Mutating an antibody Fv against a Streptomyces maltosyltransferase domain

The binder covered a patch of β-strands and adjoining loops, where exposed aromatic side chains and backbone edges lay among charged residues. This surface belonged to the target, an alpha-1,4-glucan:maltose-1-phosphate maltosyltransferase C-terminal domain-containing protein from Streptomyces. All structures and binding effects were computed, not measured.

Target sequence: MRDLHFHHADKDEVIVYSKRSGSNTVLVVANLDPHHTQEATVSLDMPQLGLDWHESVPVCDLLTGETYHWGRANYVRLEPGRRPAHVFSVLRPSTPQIGGSPTT

Starting Fv: VH: QVQLQESGPGLVKPSETLSLTCTVSGGSRDGYRGSWIRQPPGKGLEWIGYIDSVGNTKYNPSLKSRVTISVDTAKNQFSLNLNSVTAADTAVYYCARAQAPAGGGGTATIALAVWGQGTPVTVSS VL: DIVMTQSPLSLPVTPGEPASMSCRSSQSVETSNGLVFLDWYLQKPGQSPQLLIYLLDIRASGVSDRFSGSGSGTNFTLKISRVEAEDVGVYYCMQSAGTPYTFGPGTKVDIK

The predicted pose of the binder on its target:
Amino acid sequence: MRDLHFHHADKDEVIVYSKRSGSNTVLVVANLDPHHTQEATVSLDMPQLGLDWHESVPVCDLLTGETYHWGRANYVRLEPGRRPAHVFSVLRPSTPQIGGSPTT
Amino acid sequence: QVQLQESGPGLVKPSETLSLTCTVSGGSRDGYRGSWIRQPPGKGLEWIGYIDSVGNTKYNPSLKSRVTISVDTAKNQFSLNLNSVTAADTAVYYCARAQAPAGGGGTATIALAVWGQGTPVTVSS
Amino acid sequence: DIVMTQSPLSLPVTPGEPASMSCRSSQSVETSNGLVFLDWYLQKPGQSPQLLIYLLDIRASGVSDRFSGSGSGTNFTLKISRVEAEDVGVYYCMQSAGTPYTFGPGTKVDIK
């Protein structure tokens, strides 16, 4: 089974988890409230992602193609009808880019 | 740079409502918890509450029956109303906020990264 | 409410020497995954508080590397490796692990 890890959000309605399979890491951030937009601080267990606590790394949203820089504490805004979740690919510093140019 | 400035009356009579506004300027940073903090003369800091960009609030239970924090996103402002004030509410009032990336995603400073200069409020009959 | 305490309440310092101060919480300020929501602020005389350290040990933008934060459980420490005259003021710890957010009473740092 792939590594499944839960991370922290400071809103009860927001769930954060990651799955690792080899060098691939996917990070999911989801608003579980079907009726209300949630803003939250997402705090990552960086070692469980194979990252140092002081790193900031690119994450690519697989649903939109947008790229963000994430560290151990991050801001999200999740609207039920528009963007209820992020599904990120975590782009590690030592991993070569495959395909198109990253956005930083 | 994001800048915060408090405004409002410096003198309020007992039993009346204290109304303050925090104006955010110098950056288009949005989507963030705007907090109010107060400091009575010669004393420490007390967190009053916050409001986020969608209007969700959290208040210090010691004040929650008297406190309302609101946001006006069109004016880049958030406001504090404190009802039924007494001399115990005499303090310097600060607004503060953390910074978030534009577009609603990415690394943020969670703590109170940017503070206003503070506005003294005296409650006196 | 999580009660924050600080010691010493008054800390006389000599420029050029190290200084250290403590903050203690009445209960854990860690998330379930071990992230510590403990911040430090400095209020210089006549000024607003300014953020020094957040999430236990991250220096805020523009803060000198003379400042460092550390700790675990309910015990936290702010260190200044080499005190300068401009470091005078009151140092507050704050927890943001749960609402209401709460500050310690402050450690007043003065030149001897």

Numbering ran sequentially along each chain. Heavy-chain CDR-H3 made backbone hydrogen bonds with target His69, Ala73, Tyr75 and Arg77, while CDR-H1 and CDR-H2 reached target Asp10, Lys11 and Glu39. The light-chain loops covered target His8, Ser43, Asp45, Trp53 and Arg72. Each mutant was built on and compared with the best design so far, the current lead.

1. Heavy-chain R33I with light-chain I58V gave a large predicted loss. Heavy-chain Arg33 had formed a salt bridge with target Asp10, and light-chain Ile58 had rested against target Arg72. The mutant could not be placed reliably, so the missing charge pair was only a plausible cause.

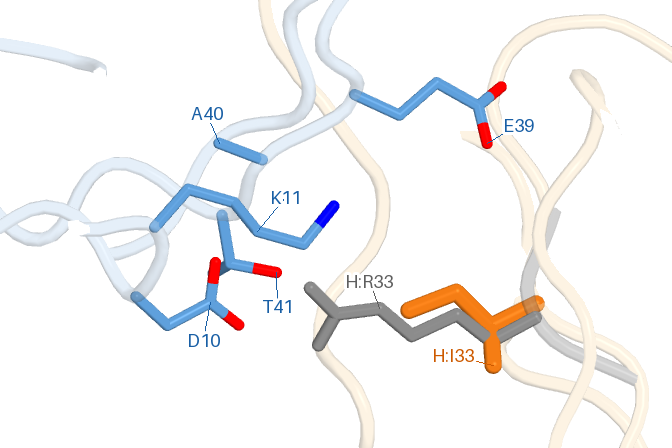
Heavy-chain R33I, laid onto the earlier design's pose near target Asp10 and Lys11, with the old side chain gray, the new one orange and target residues blue. Each close-up shows one of several predicted models, with close polar atoms joined by dashes; a bond that most other predictions lack is treated as absent in the text.

2. Computed binding went down sharply with heavy-chain D52K, S53G and T107R. No dependable complex emerged. Originally, Asp52 had paired with target Lys11, Ser53 had hydrogen-bonded to target Glu39, and Thr107 to target His69, Gly71 and Asn74. Reversing a charge and removing two hydroxyls probably disrupted this network.

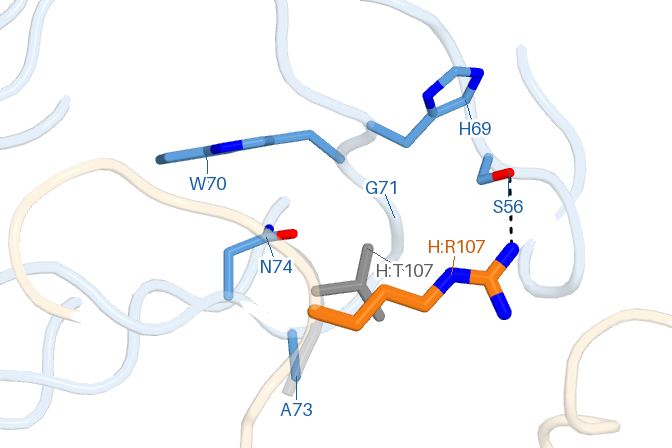
Heavy-chain T107R beside target His69, Gly71 and Asn74.

3. The mutant carrying heavy-chain I110K and light-chain L35N and F37E ranked far lower, and its binding geometry was uncertain. Heavy-chain Ile110 had leaned on target Thr41, and light-chain Leu35 on target Ser43, Trp53 and Arg72, while light-chain Phe37 had only grazed the surface. Polar replacements may have been costly to shield from water.

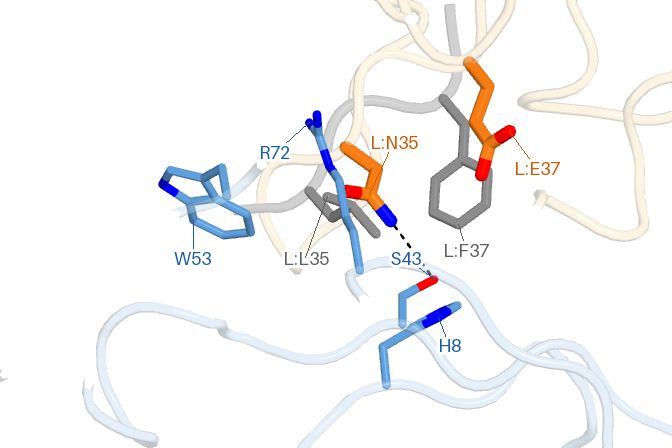
Light-chain L35N and F37E near target His8, Ser43, Trp53 and Arg72.

4. Heavy-chain G105I and G106F with light-chain F37R were computed to be strongly unfavorable, leaving the starting design as the current lead. Heavy-chain Gly106 had bonded backbone to backbone with target Tyr75. Added bulk could have crowded that pairing, but there was no trustworthy model to confirm it.

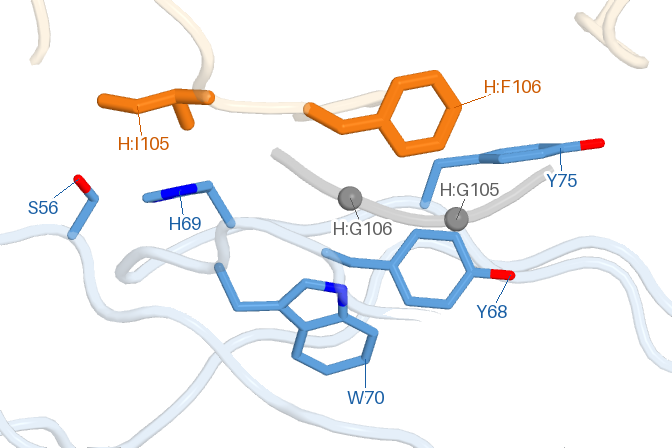
Heavy-chain G105I and G106F near target Tyr68, Trp70 and Tyr75.

5. With heavy-chain G105V and light-chain L35V, the modelled interaction got much stronger, and this mutant became the current lead. Heavy-chain Val105 settled against target Tyr68 and Trp70, which glycine had scarcely reached. Light-chain Val35 kept leucine's partners and light-chain Phe37 now met target Thr41, although heavy-chain Thr107 lost its bond to target Asn74. Covering the aromatic rings and easing the light-chain fit could both have contributed.

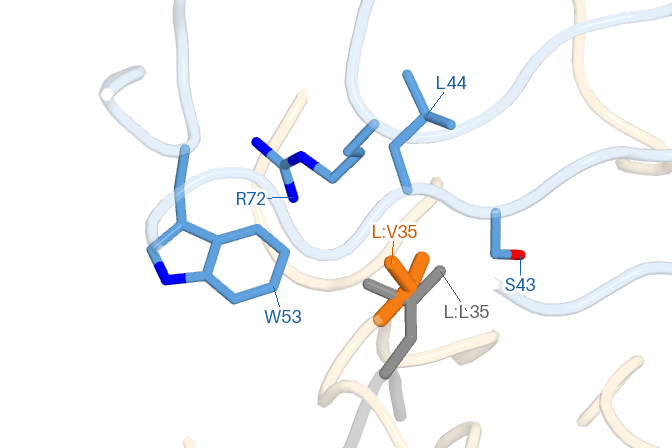
Light-chain L35V beside target Ser43, Trp53 and Arg72.

6. Heavy-chain G104E and light-chain N33T brought a predicted gain and were carried forward. Heavy-chain Glu104 formed a salt bridge with target Arg82 and a backbone bond with target Arg77, despite lying near target Glu79. Light-chain Thr33 kept asparagine's bond to the target Ser43 backbone and extended its packing from target Asp45 to His7, His8, Ser43 and Leu44. Heavy-chain Thr107 and Ala108 each lost a backbone pairing, apparently an affordable cost.

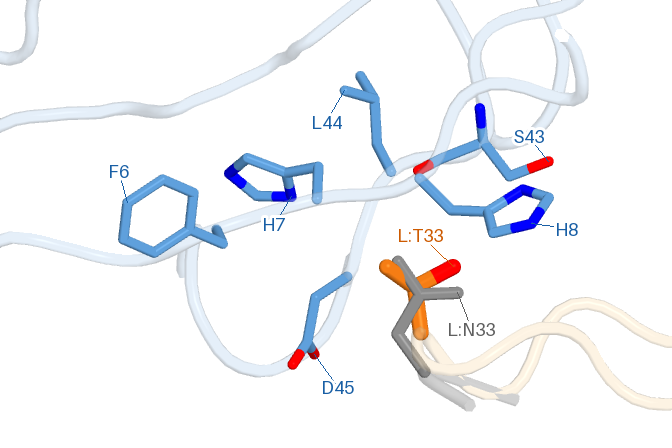
Light-chain N33T among target His7, His8, Ser43, Leu44 and Asp45.

7. Computed binding was essentially unchanged by heavy-chain A102K and T107L, and neither was kept. Position 102 had no lasting contact before or after. Leu107 traded a hydrogen bond to the target His69 backbone for packing against target His69 and Trp70, perhaps an even exchange.

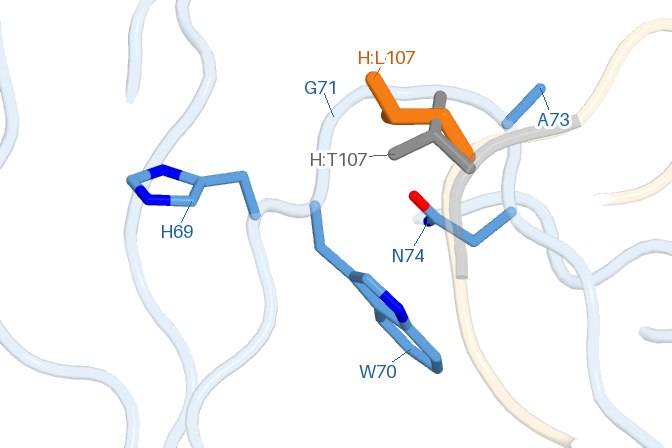
Heavy-chain T107L beside target His69 and Trp70.

8. Combining heavy-chain G106Y with light-chain T33H weakened the modelled interaction. Heavy-chain Tyr106 held the backbone pairing with target Tyr75 but lost glycine's bond to target Trp70. Light-chain His33 found hydrogen bonds to target Phe6 and Asp45 while giving up target His8, Ser43 and Leu44. Either ring may have been too large for its site.

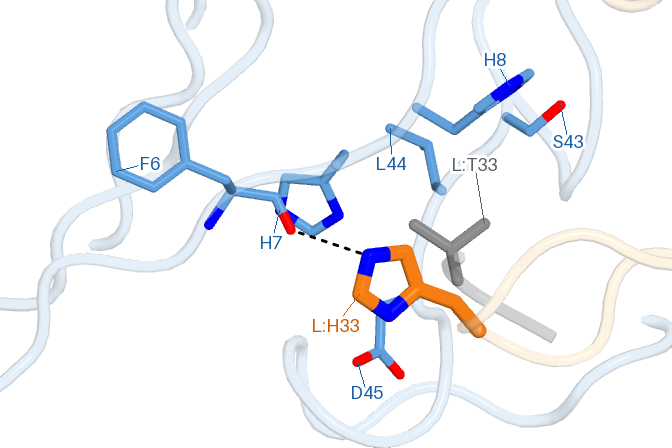
Light-chain T33H near target Phe6, His7, Ser43 and Asp45.

9. A predicted loss followed heavy-chain V54K and E104R. Lys54 kept contact with target Thr37, lost target Glu39 and brought a positive charge near target Arg77. Arg104 replaced the salt bridge to target Arg82 with a like-charge encounter. Repulsion from this arginine-rich patch was a likely explanation.

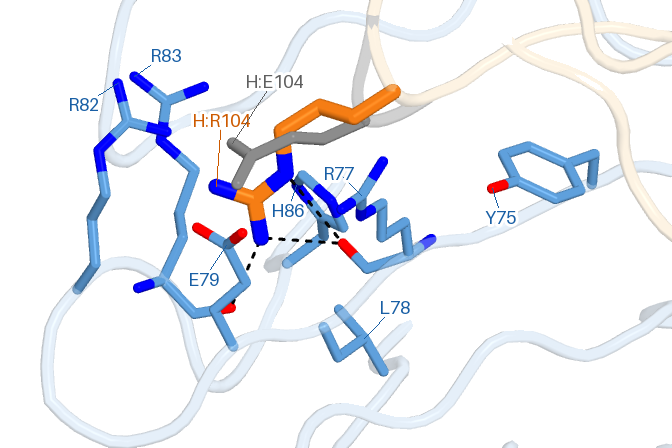
Heavy-chain E104R near target Arg77, Glu79, Arg82 and Arg83.

10. Heavy-chain G103E with E104Q ranked about level with the current lead, which stayed in place. Gln104 lost the salt bridge to target Arg82 and the backbone bond to target Arg77. Glu103 reached target Tyr68, however, and heavy-chain Thr107 regained its backbone pairing with target His69, possibly compensating.

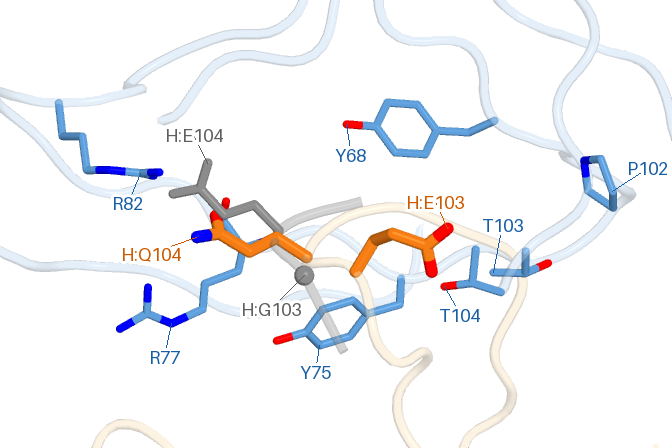
Heavy-chain G103E and E104Q near target Tyr68, Arg77 and Arg82.

11. Heavy-chain G106Q and light-chain T33I were computed to be unfavorable. Light-chain Ile33 touched the same residues as threonine but had no hydroxyl for the target Ser43 backbone. Heavy-chain Gln106, like tyrosine earlier, lost the bond to target Trp70. Mutant 10 had also lost that bond without an overall penalty, so it was probably not the whole explanation.

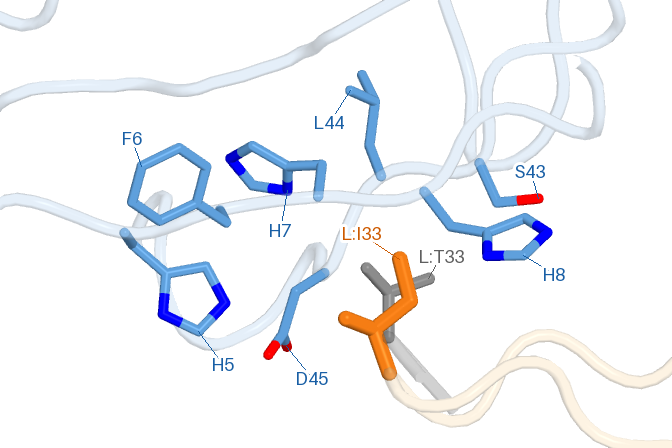
Light-chain T33I among target His7, His8, Ser43 and Asp45.

12. The modelled interaction held steady with heavy-chain A102E and T107I plus light-chain I58E, so the mutant was set aside. Light-chain Glu58 added a salt bridge to target Arg72. Heavy-chain Ile107 exchanged its hydrogen bond for packing against target His69, Trp70 and Gly71, and heavy-chain Glu102 found no stable partner. Lost bonds, including that from heavy-chain Gly106 to target Trp70, may have offset the additions.

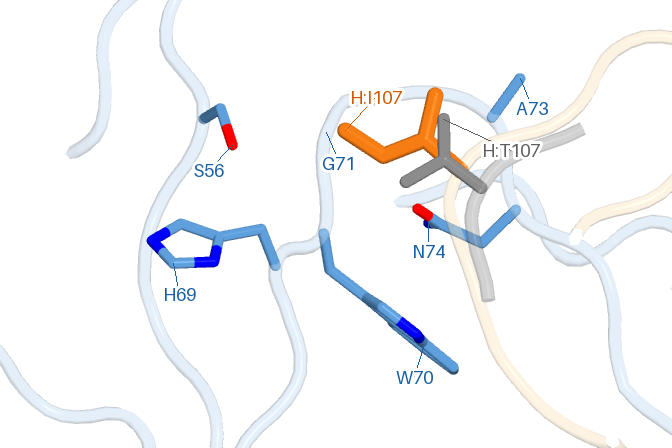
Heavy-chain T107I beside target His69, Trp70 and Gly71.

13. Heavy-chain V105L with light-chain G34Y was computed to be neutral and was not retained. Heavy-chain Leu105 reached target Val76 instead of Trp70, still touching target Tyr68, His86 and Phe88. Light-chain Tyr34 lay against target Trp53, which glycine had only brushed. The extra bulk seemed tolerated but brought no net benefit.

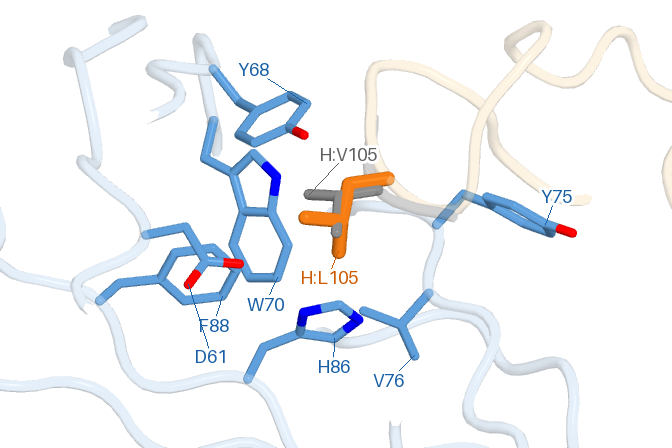
Heavy-chain V105L among target Tyr68, Trp70, Val76, His86 and Phe88.

14. Computed binding went down with heavy-chain E104G and V105G and light-chain T33N, which restored three starting residues. The glycines gave up the salt bridge to target Arg82 and the packing against target Tyr68, Trp70, His86 and Phe88. Light-chain Asn33 retained only target Asp45. This supported the three replaced side chains as a group, without separating their contributions.

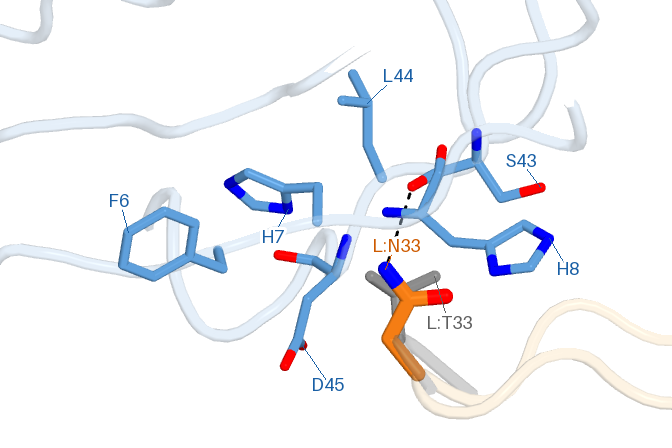
Light-chain T33N near target His7, His8, Ser43 and Asp45.

15. Heavy-chain V105T with light-chain I58E and A97V ranked higher and became the current lead. Heavy-chain Thr105 stayed against target Tyr68 and Phe88 while hydrogen-bonding to target Trp70 and the Tyr75 backbone, suggesting that a valine-shaped residue with a hydroxyl suited this site. Light-chain Glu58 again paired with target Arg72, whereas light-chain Val97 made no persistent contact. Since I58E had also appeared in a neutral mutant, its share remained uncertain.

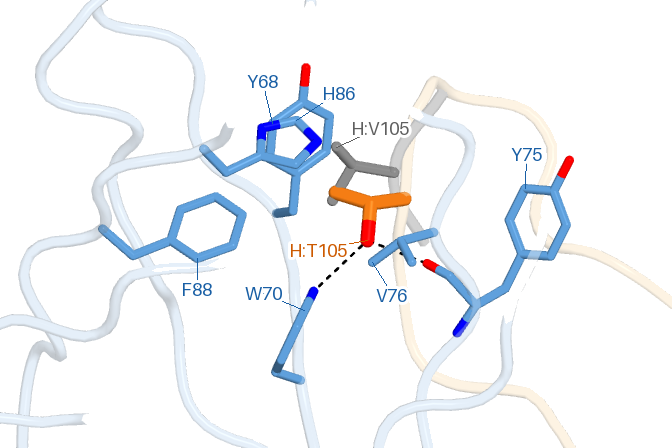
Heavy-chain V105T among target Tyr68, Trp70, Tyr75 and Phe88.

16. No clear predicted change came from heavy-chain G34P and A108G with light-chain E30K, and the current lead stood. Heavy-chain Gly108 lost alanine's packing against target Tyr75 but added a backbone bond to target Asn74, possibly a balanced trade. The other two positions had no steady target partners before or after.

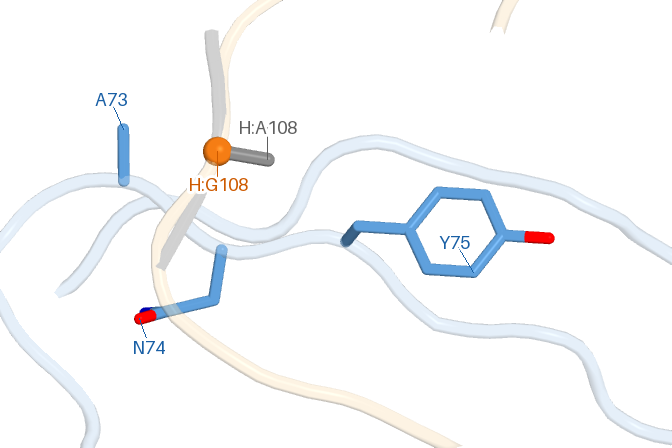
Heavy-chain A108G beside target Ala73, Asn74 and Tyr75.

Mutant 15 was the best design overall, with a large predicted gain over the start and a confidently modelled interface. It carried heavy-chain G104E and G105T and light-chain N33T, L35V, I58E and A97V.

Final Fv: VH: QVQLQESGPGLVKPSETLSLTCTVSGGSRDGYRGSWIRQPPGKGLEWIGYIDSVGNTKYNPSLKSRVTISVDTAKNQFSLNLNSVTAADTAVYYCARAQAPAGETGTATIALAVWGQGTPVTVSS VL: DIVMTQSPLSLPVTPGEPASMSCRSSQSVETSTGVVFLDWYLQKPGQSPQLLIYLLDERASGVSDRFSGSGSGTNFTLKISRVEAEDVGVYYCMQSVGTPYTFGPGTKVDIK

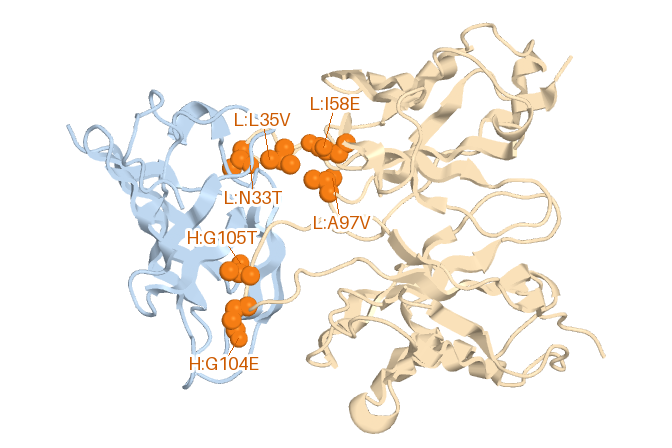
The final complex, with the target pale blue, the binder pale orange and side chains that differ from the start as orange spheres.

The predictions favored a CDR-H3 whose backbone paired with target His69, Ala73 and Tyr75 through heavy-chain positions 106 to 108. Heavy-chain 105 suited a compact branched side chain against the aromatic patch, with threonine adding hydrogen bonds. Heavy-chain Glu104 complemented target Arg82 and Arg83, although glutamine was tolerated beside an acidic neighbor. Heavy-chain Arg33, Asp52 and Ser53 supplied polar partners for target Asp10, Lys11 and Glu39, and heavy-chain Tyr32 covered target Tyr75.

On the light-chain side, the models favored threonine at 33 for both packing and hydrogen bonding, hydrophobic residues at 35 and 37, and acids at 57 and 58 facing target Arg72. The features to avoid, each seen only alongside other mutations, were any side chain at heavy-chain 106, positive charge at heavy-chain 54 or 104, broken salt bridges at heavy-chain 33 or 52, and polar replacements at light-chain 35 and 37 or heavy-chain 110.